Interviewer: The target is a DUF2218 domain-containing protein from Actinomycetes, possibly just one domain of it: MTTVYGVIVTDRPERYAKQLAQHWAAKSTVTELEGGAVQIEMSPDAVTVLRPQPGELQVEASSAEFGDVVKRHLERFGTRDELALTWIGD

The starting binder is a nanobody, numbered sequentially along its chain, as is the target: QVQLQESGGGLVQAGGSLRLSCTTSGFTSSIVFVSWFRQAPGEEREFVGRIVMRDGSTRYADSVKGRFTISRDNAKNTFYLQMNSLKTEDTAVYYCAALARRAMYNYWGQGTQVTVSS

Here is the predicted structure of the unmutated complex.
Amino acid sequence: MTTVYGVIVTDRPERYAKQLAQHWAAKSTVTELEGGAVQIEMSPDAVTVLRPQPGELQVEASSAEFGDVVKRHLERFGTRDELALTWIGD
Amino acid sequence: QVQLQESGGGLVQAGGSLRLSCTTSGFTSSIVFVSWFRQAPGEEREFVGRIVMRDGSTRYADSVKGRFTISRDNAKNTFYLQMNSLKTEDTAVYYCAALARRAMYNYWGQGTQVTVSS
């Protein structure tokens, strides 16, 4: 299992991080981190960290498979903003 | 557990060049990528560019493409931002930041001031 890292260009990175955390709140453990970052653990093997930064949301996922789940959800939430998650090193 | 320090800022005339350095220390093998950001007075911090450790690939904001280049010197744990064809709009405090594996947040330097005069 290899952790994957990606970015989404957006002027609303905090909003989307919070939206995903709320979406999975009932079935995950959400930990708020400094700088508005959040960790969402669905299971020991399905963990994502969302880090809002100036003009982008940085996304870390515990595996490529879970990363794809995270990507699909975020892109669906941000259809109006045309969000696209680009994995680093694709 | 990663420390970053920028240097090389200063006053330069429009059209000129300047090279910034970002020296990293600590658990530098954990770094996934290093980014440069800048913040002008009264504005939000904005992305400038990024270099990825695994393959050396780079990405730049549209406003600096063709004028700015990021490089690294692995032997010195140092990243460079070469800034050419500087404009007064490039005046800002420049920061380097590192995303490290399993870190709670990005590690940031203290910033270095770049002032471009007309």

What does the site look like?

Designer: It lies mostly on target strands, which carry Y5, V7, L33 and A37 along with the polar or charged E34, R51, Q53, E56 and Q58. Loops add P54 and I88. All structures and binding changes here are computed predictions, unconfirmed by measurement.

Interviewer: What does A103Q, in the binder's CDR3, do?

Designer: It is predicted to be damaging. A methyl group gives way to a longer, polar amide. Neither the start nor this candidate can be placed reliably on the target, so contacts offer no explanation.

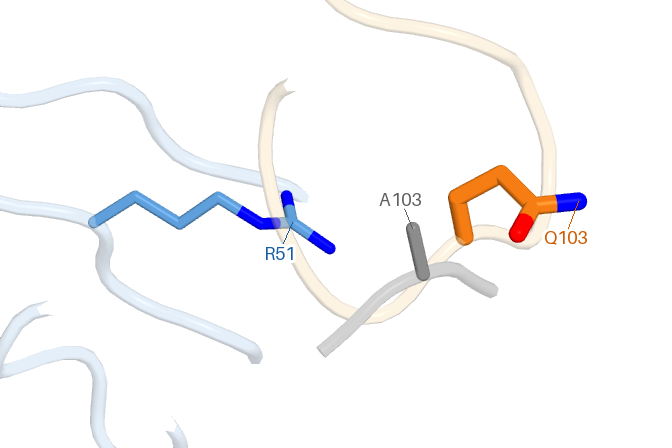
A103Q beside target R51, with the old side chain in gray, the new one in orange and target residues in blue. Each close-up shows one of several predicted models, with close polar atoms joined by dashes; the text goes by what most predictions agree on, which may be fewer bonds.

Interviewer: What about V32A, R59P and R101N, one in each CDR?

Designer: That candidate is expected to be a weaker binder than the start. It trims a hydrophobic side chain, removes two positive charges and adds a backbone-constraining proline. Its placement is uncertain, and no single mutation can be blamed.

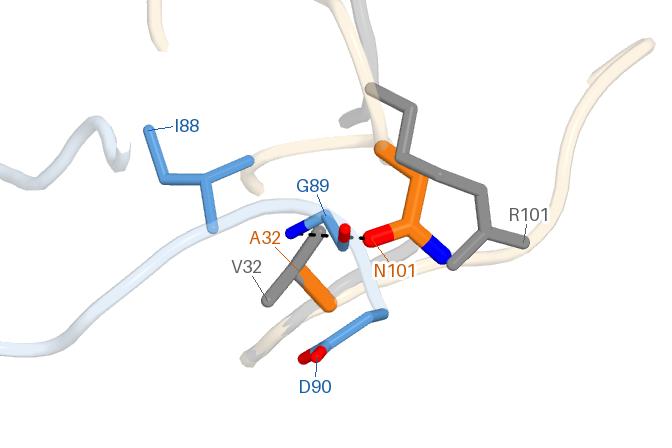
R101N and V32A with target I88, G89 and D90, the old binder laid onto the new pose.

Interviewer: And R50N in CDR2, with M104D and N106Q in CDR3?

Designer: Together they are predicted to be damaging. The binder loses a positive charge, trades methionine for an acid and lengthens an amide. No dependable binding geometry emerges to show which matters.

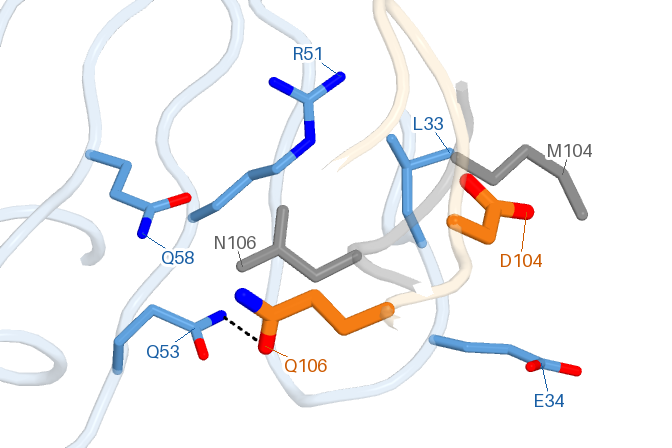
N106Q and M104D with target L33, E34, R51, Q53 and Q58.

Interviewer: How does R50Y fare with L99M and A103W in CDR3?

Designer: A weaker binder is expected. Two large aromatic rings arrive and a branched leucine becomes a flexible methionine, but the added hydrophobic surface yields no clear docking arrangement.

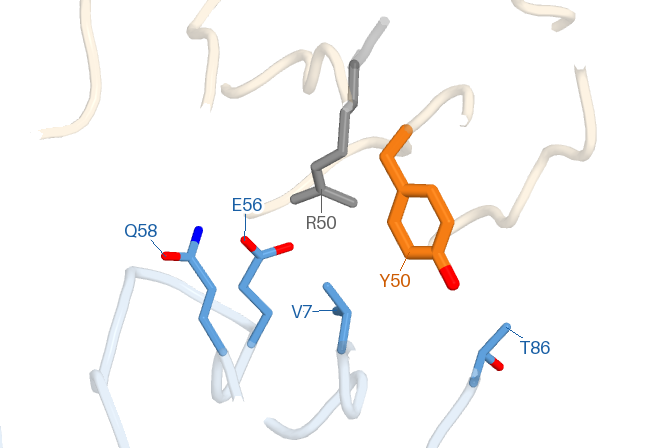
R50Y with target V7, E56, Q58 and T86.

Interviewer: What happens with L99W and R101I?

Designer: This pair is predicted to be damaging too. CDR3 becomes bulkier at 99 and loses its charge at 101. The complex remains too uncertain to reveal a cause.

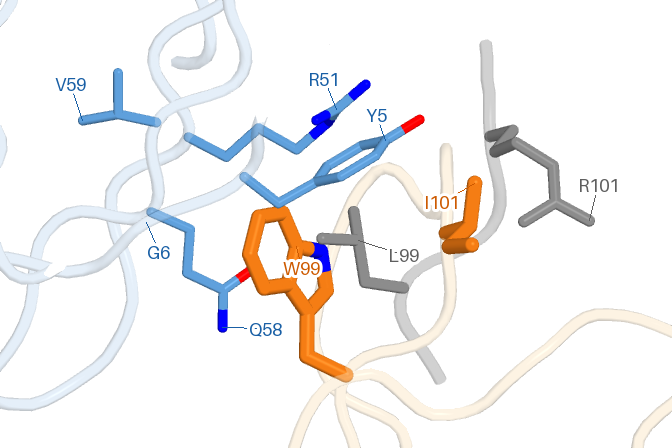
L99W and R101I with target Y5, R51 and Q58.

Interviewer: And V32W, R50P and R101H?

Designer: The candidate is expected to be a weaker binder. Tryptophan could crowd CDR1, or proline could distort the beginning of CDR2, but these are inferences without trustworthy contacts behind them.

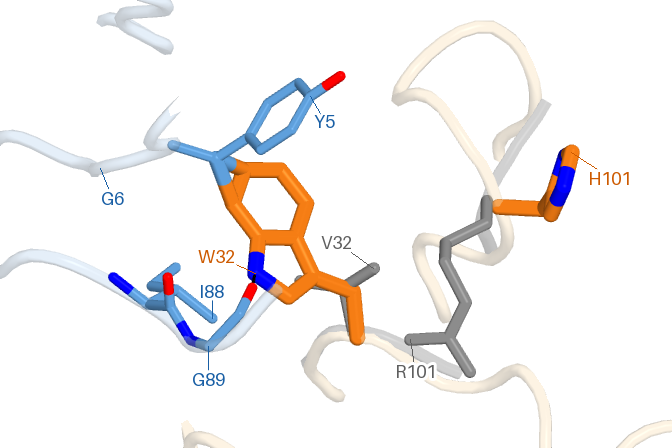
V32W and R101H with target Y5, G6, I88 and G89, the old binder laid onto the new pose.

Interviewer: What of F33L in CDR1 with R59M?

Designer: They are predicted to be damaging. An aromatic ring and a charged group give way to nonaromatic, hydrophobic side chains, and the binding mode stays unresolved. The start is still the working design.

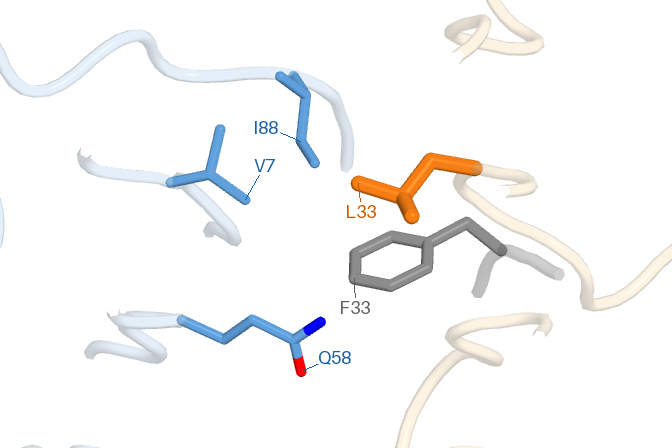
F33L with target V7, Q58 and I88.

Interviewer: How about V32I with R59Y?

Designer: This combination is predicted to be advantageous and becomes the working design. The nanobody now has a credible position, with its I32 resting against target Y5 and its Y59 grazing target I88. Both plausibly suit these hydrophobic neighbors, though their contributions cannot be separated.

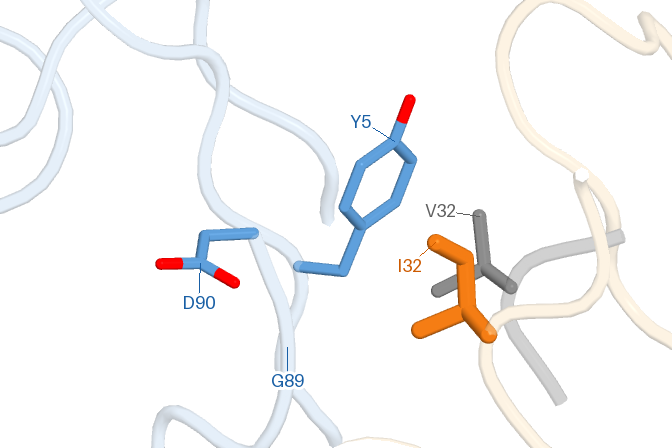
V32I with target Y5, G89 and D90.

Interviewer: From there, what do R54W in CDR2 and M104Y do?

Designer: They are expected to give a weaker binder. In the working design, binder R54 skims target residues W87 to D90, while binder M104 lies against target L33 and hydrogen-bonds through its backbone to target R51. With the two aromatics, the placement becomes unreliable, perhaps because a ring does not fit.

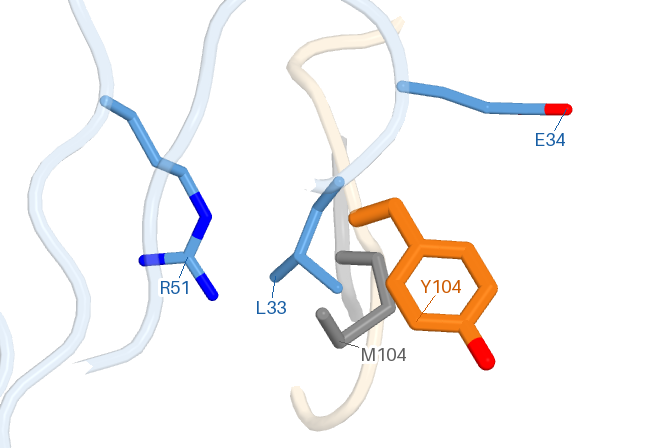
M104Y with target L33, E34 and R51.

Interviewer: And R54S and L99W, with Y105H in CDR3?

Designer: That set is predicted to be severely damaging. Beforehand, binder L99 nestles against target Y5 and R51, binder Y105 leans on target E34, and binder R54 makes only glancing contact. Afterward, there is no well-defined complex. Crowding at 99 is plausible, but both candidates with L99W carry other mutations.

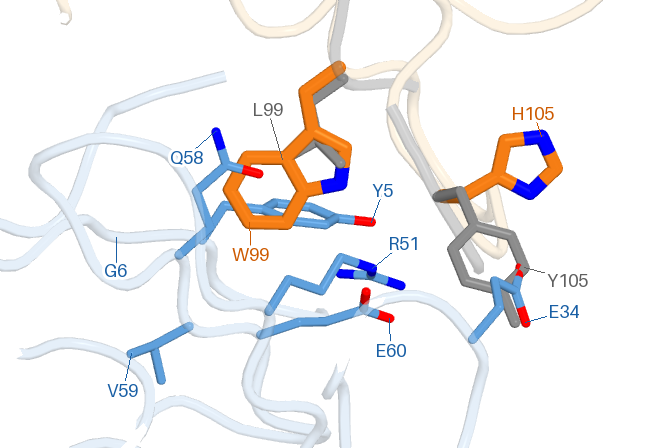
L99W and Y105H with target Y5, E34, R51 and Q58.

Interviewer: What does N106W do alone?

Designer: A much weaker binder is expected. Binder N106 hydrogen-bonds to target Q58, and with tryptophan the nanobody no longer docks convincingly. Here the loss belongs to one mutation. I infer that this polar spot suits an amide better than a large ring.

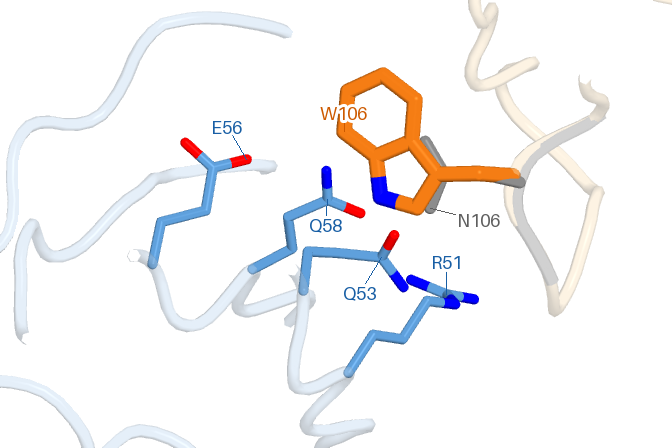
N106W with target R51, Q53, E56 and Q58, the variant laid onto the earlier design's pose.

Interviewer: What about R54V with R102I in CDR3?

Designer: The pair is predicted to be highly damaging. Binder R54 only brushes the target's W87 to D90 stretch, and binder R102 just reaches target Y5, yet replacing both leaves the placement in doubt. Such light contacts do not explain so large a loss; removing two positive charges may matter.

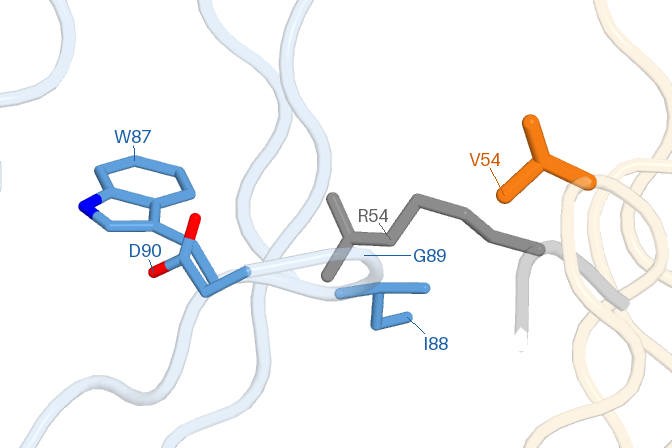
R54V with target W87, I88, G89 and D90.

Interviewer: And I32V, M104S and N106Q?

Designer: This candidate is expected to be a stronger binder, and all three mutations carry forward. Binder position 32, valine again, still sits against target Y5. Serine at 104 gives up methionine's packing on target L33 and the backbone bond to target R51, leaving only faint contacts. Binder Q106 keeps the hydrogen bond to target Q58 and adds both a hydrogen bond and packing with target Q53.

Glutamine's extra reach may explain the gain. However, N106Q is never isolated, and it also appears in the unfavorable combination with R50N and M104D.

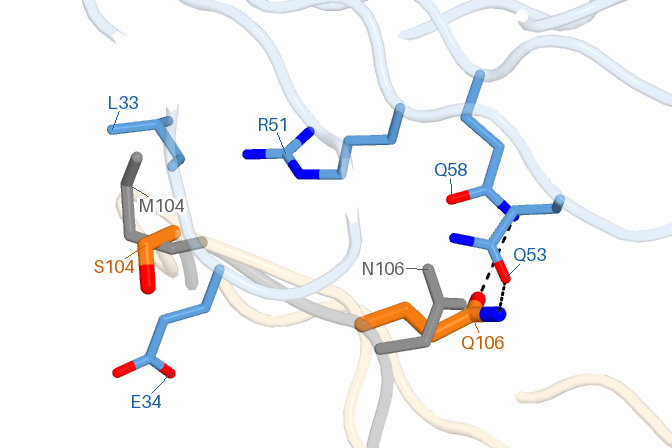
N106Q and M104S with target L33, E34, R51, Q53 and Q58.

Interviewer: How does V34E in CDR1 fare with S57A and Y59R in CDR2?

Designer: The combination is predicted to be strongly damaging. Binder position 59 exchanges a slight touch on target I88 for packing on target V9 and a salt bridge to target E56. Elsewhere, binder R50 gains packing on target V7, and binder R101 loses its hydrogen bond to the backbone of target D90. Binder positions 34 and 57 have no persistent target contact before or after.

These contacts hardly account for the size of the loss. Position 34 usually points into a nanobody's core, so a buried glutamate may destabilize the fold. A new salt bridge does not guarantee a better design.

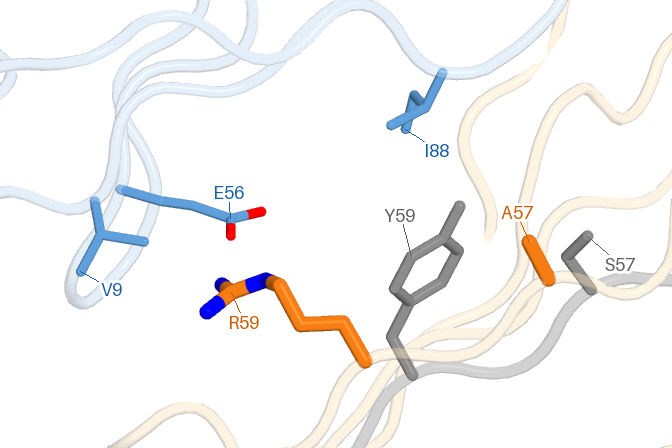
Y59R and S57A with target V9, E56 and I88.

Interviewer: What does Y105Q do alone?

Designer: It is predicted to be highly advantageous and joins the working design. The binder's tyrosine rests against target E34, whereas glutamine hydrogen-bonds to it. The likely reason is that a carboxylate is better served by a well-placed amide donor than by a neighboring aromatic ring.

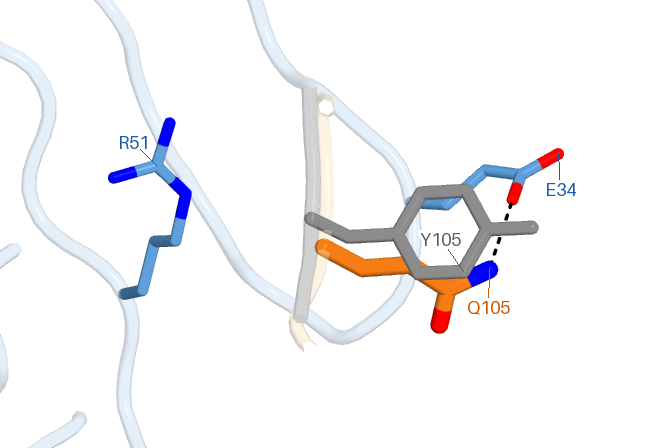
Y105Q with target E34 and R51.

Interviewer: And V52S, S57T and Y59I, all in CDR2?

Designer: That is expected to be a far weaker binder. In the working design, binder V52 and Y59 both press against target I88, while binder S57 makes no lasting contact. The candidate has no reliable placement. Disrupting the hydrophobic cover over I88 is a reasonable explanation, although no mutation is isolated.

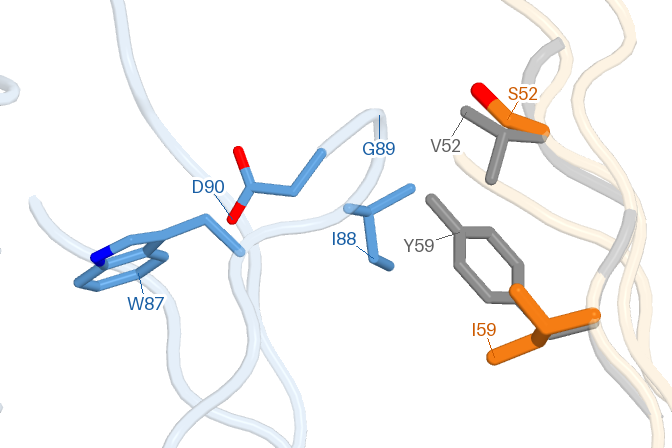
Y59I and V52S with target W87, I88, G89 and D90, the variant laid onto the earlier design's pose.

Interviewer: What about V32K with R50Y?

Designer: These are predicted to be very damaging. Binder V32 lies against target Y5, and binder R50 forms a salt bridge with target E56. The mutations put a charge into the first contact and remove one from the second, and the docking becomes uncertain. Either mismatch could be responsible.

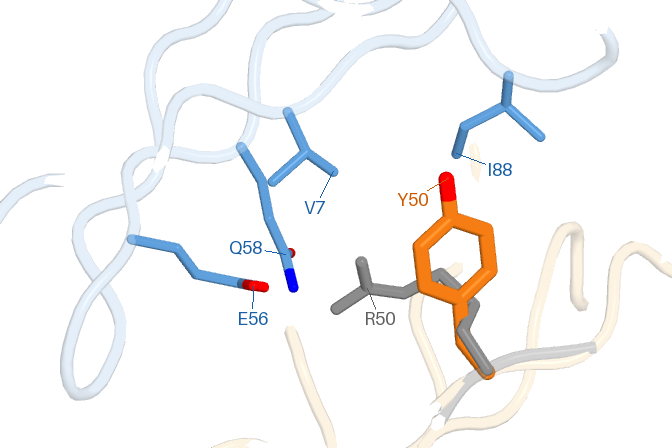
R50Y with target V7, E56, Q58 and I88, the variant laid onto the earlier design's pose.

Interviewer: Which design comes out best overall?

Designer: The one that differs from the start by R59Y, M104S, Y105Q and N106Q: QVQLQESGGGLVQAGGSLRLSCTTSGFTSSIVFVSWFRQAPGEEREFVGRIVMRDGSTYYADSVKGRFTISRDNAKNTFYLQMNSLKTEDTAVYYCAALARRASQQYWGQGTQVTVSS

It is expected to be a much stronger binder than the start, and its interface is modelled with confidence.

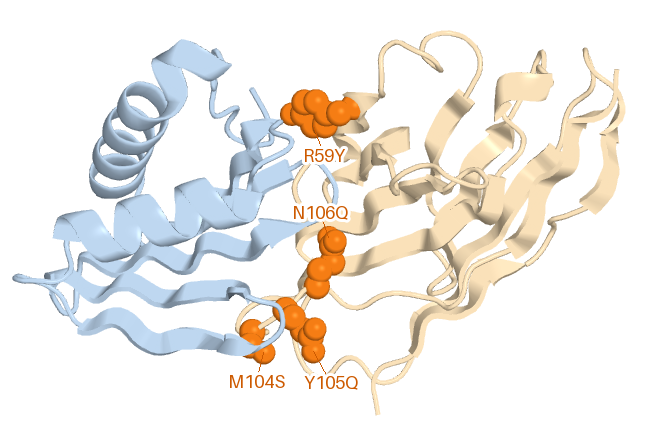
The whole final complex, with the target in pale blue, the binder in pale orange and side chains that differ from the start as orange spheres.

Interviewer: So what does this target want from a binder?

Designer: The predictions favor hydrophobic contacts combined with well-matched polar ones. Binder V32 and L99 cover target Y5, with L99 also against target R51. Binder F33, V52 and Y59 gather around target I88, and the binder's framework residues F37, R45 and W108 meet target P54, though no candidate varies those three.

On the polar side, they favor arginine at binder position 50 for target E56, glutamine at 105 for target E34, and glutamine at 106 for target Q53 and Q58. In the final model, binder A103 and S104 both hydrogen-bond to target R51 through their backbones, so small side chains appear sufficient there.

The clearest evidence, from single mutations, favors amides over large aromatic rings at binder positions 105 and 106. More tentatively, the combined mutations argue against charge at 32 or 34, extra bulk at 99, replacing R50, removing R54 and R102 together, and thinning the binder's hydrophobic cover over target I88.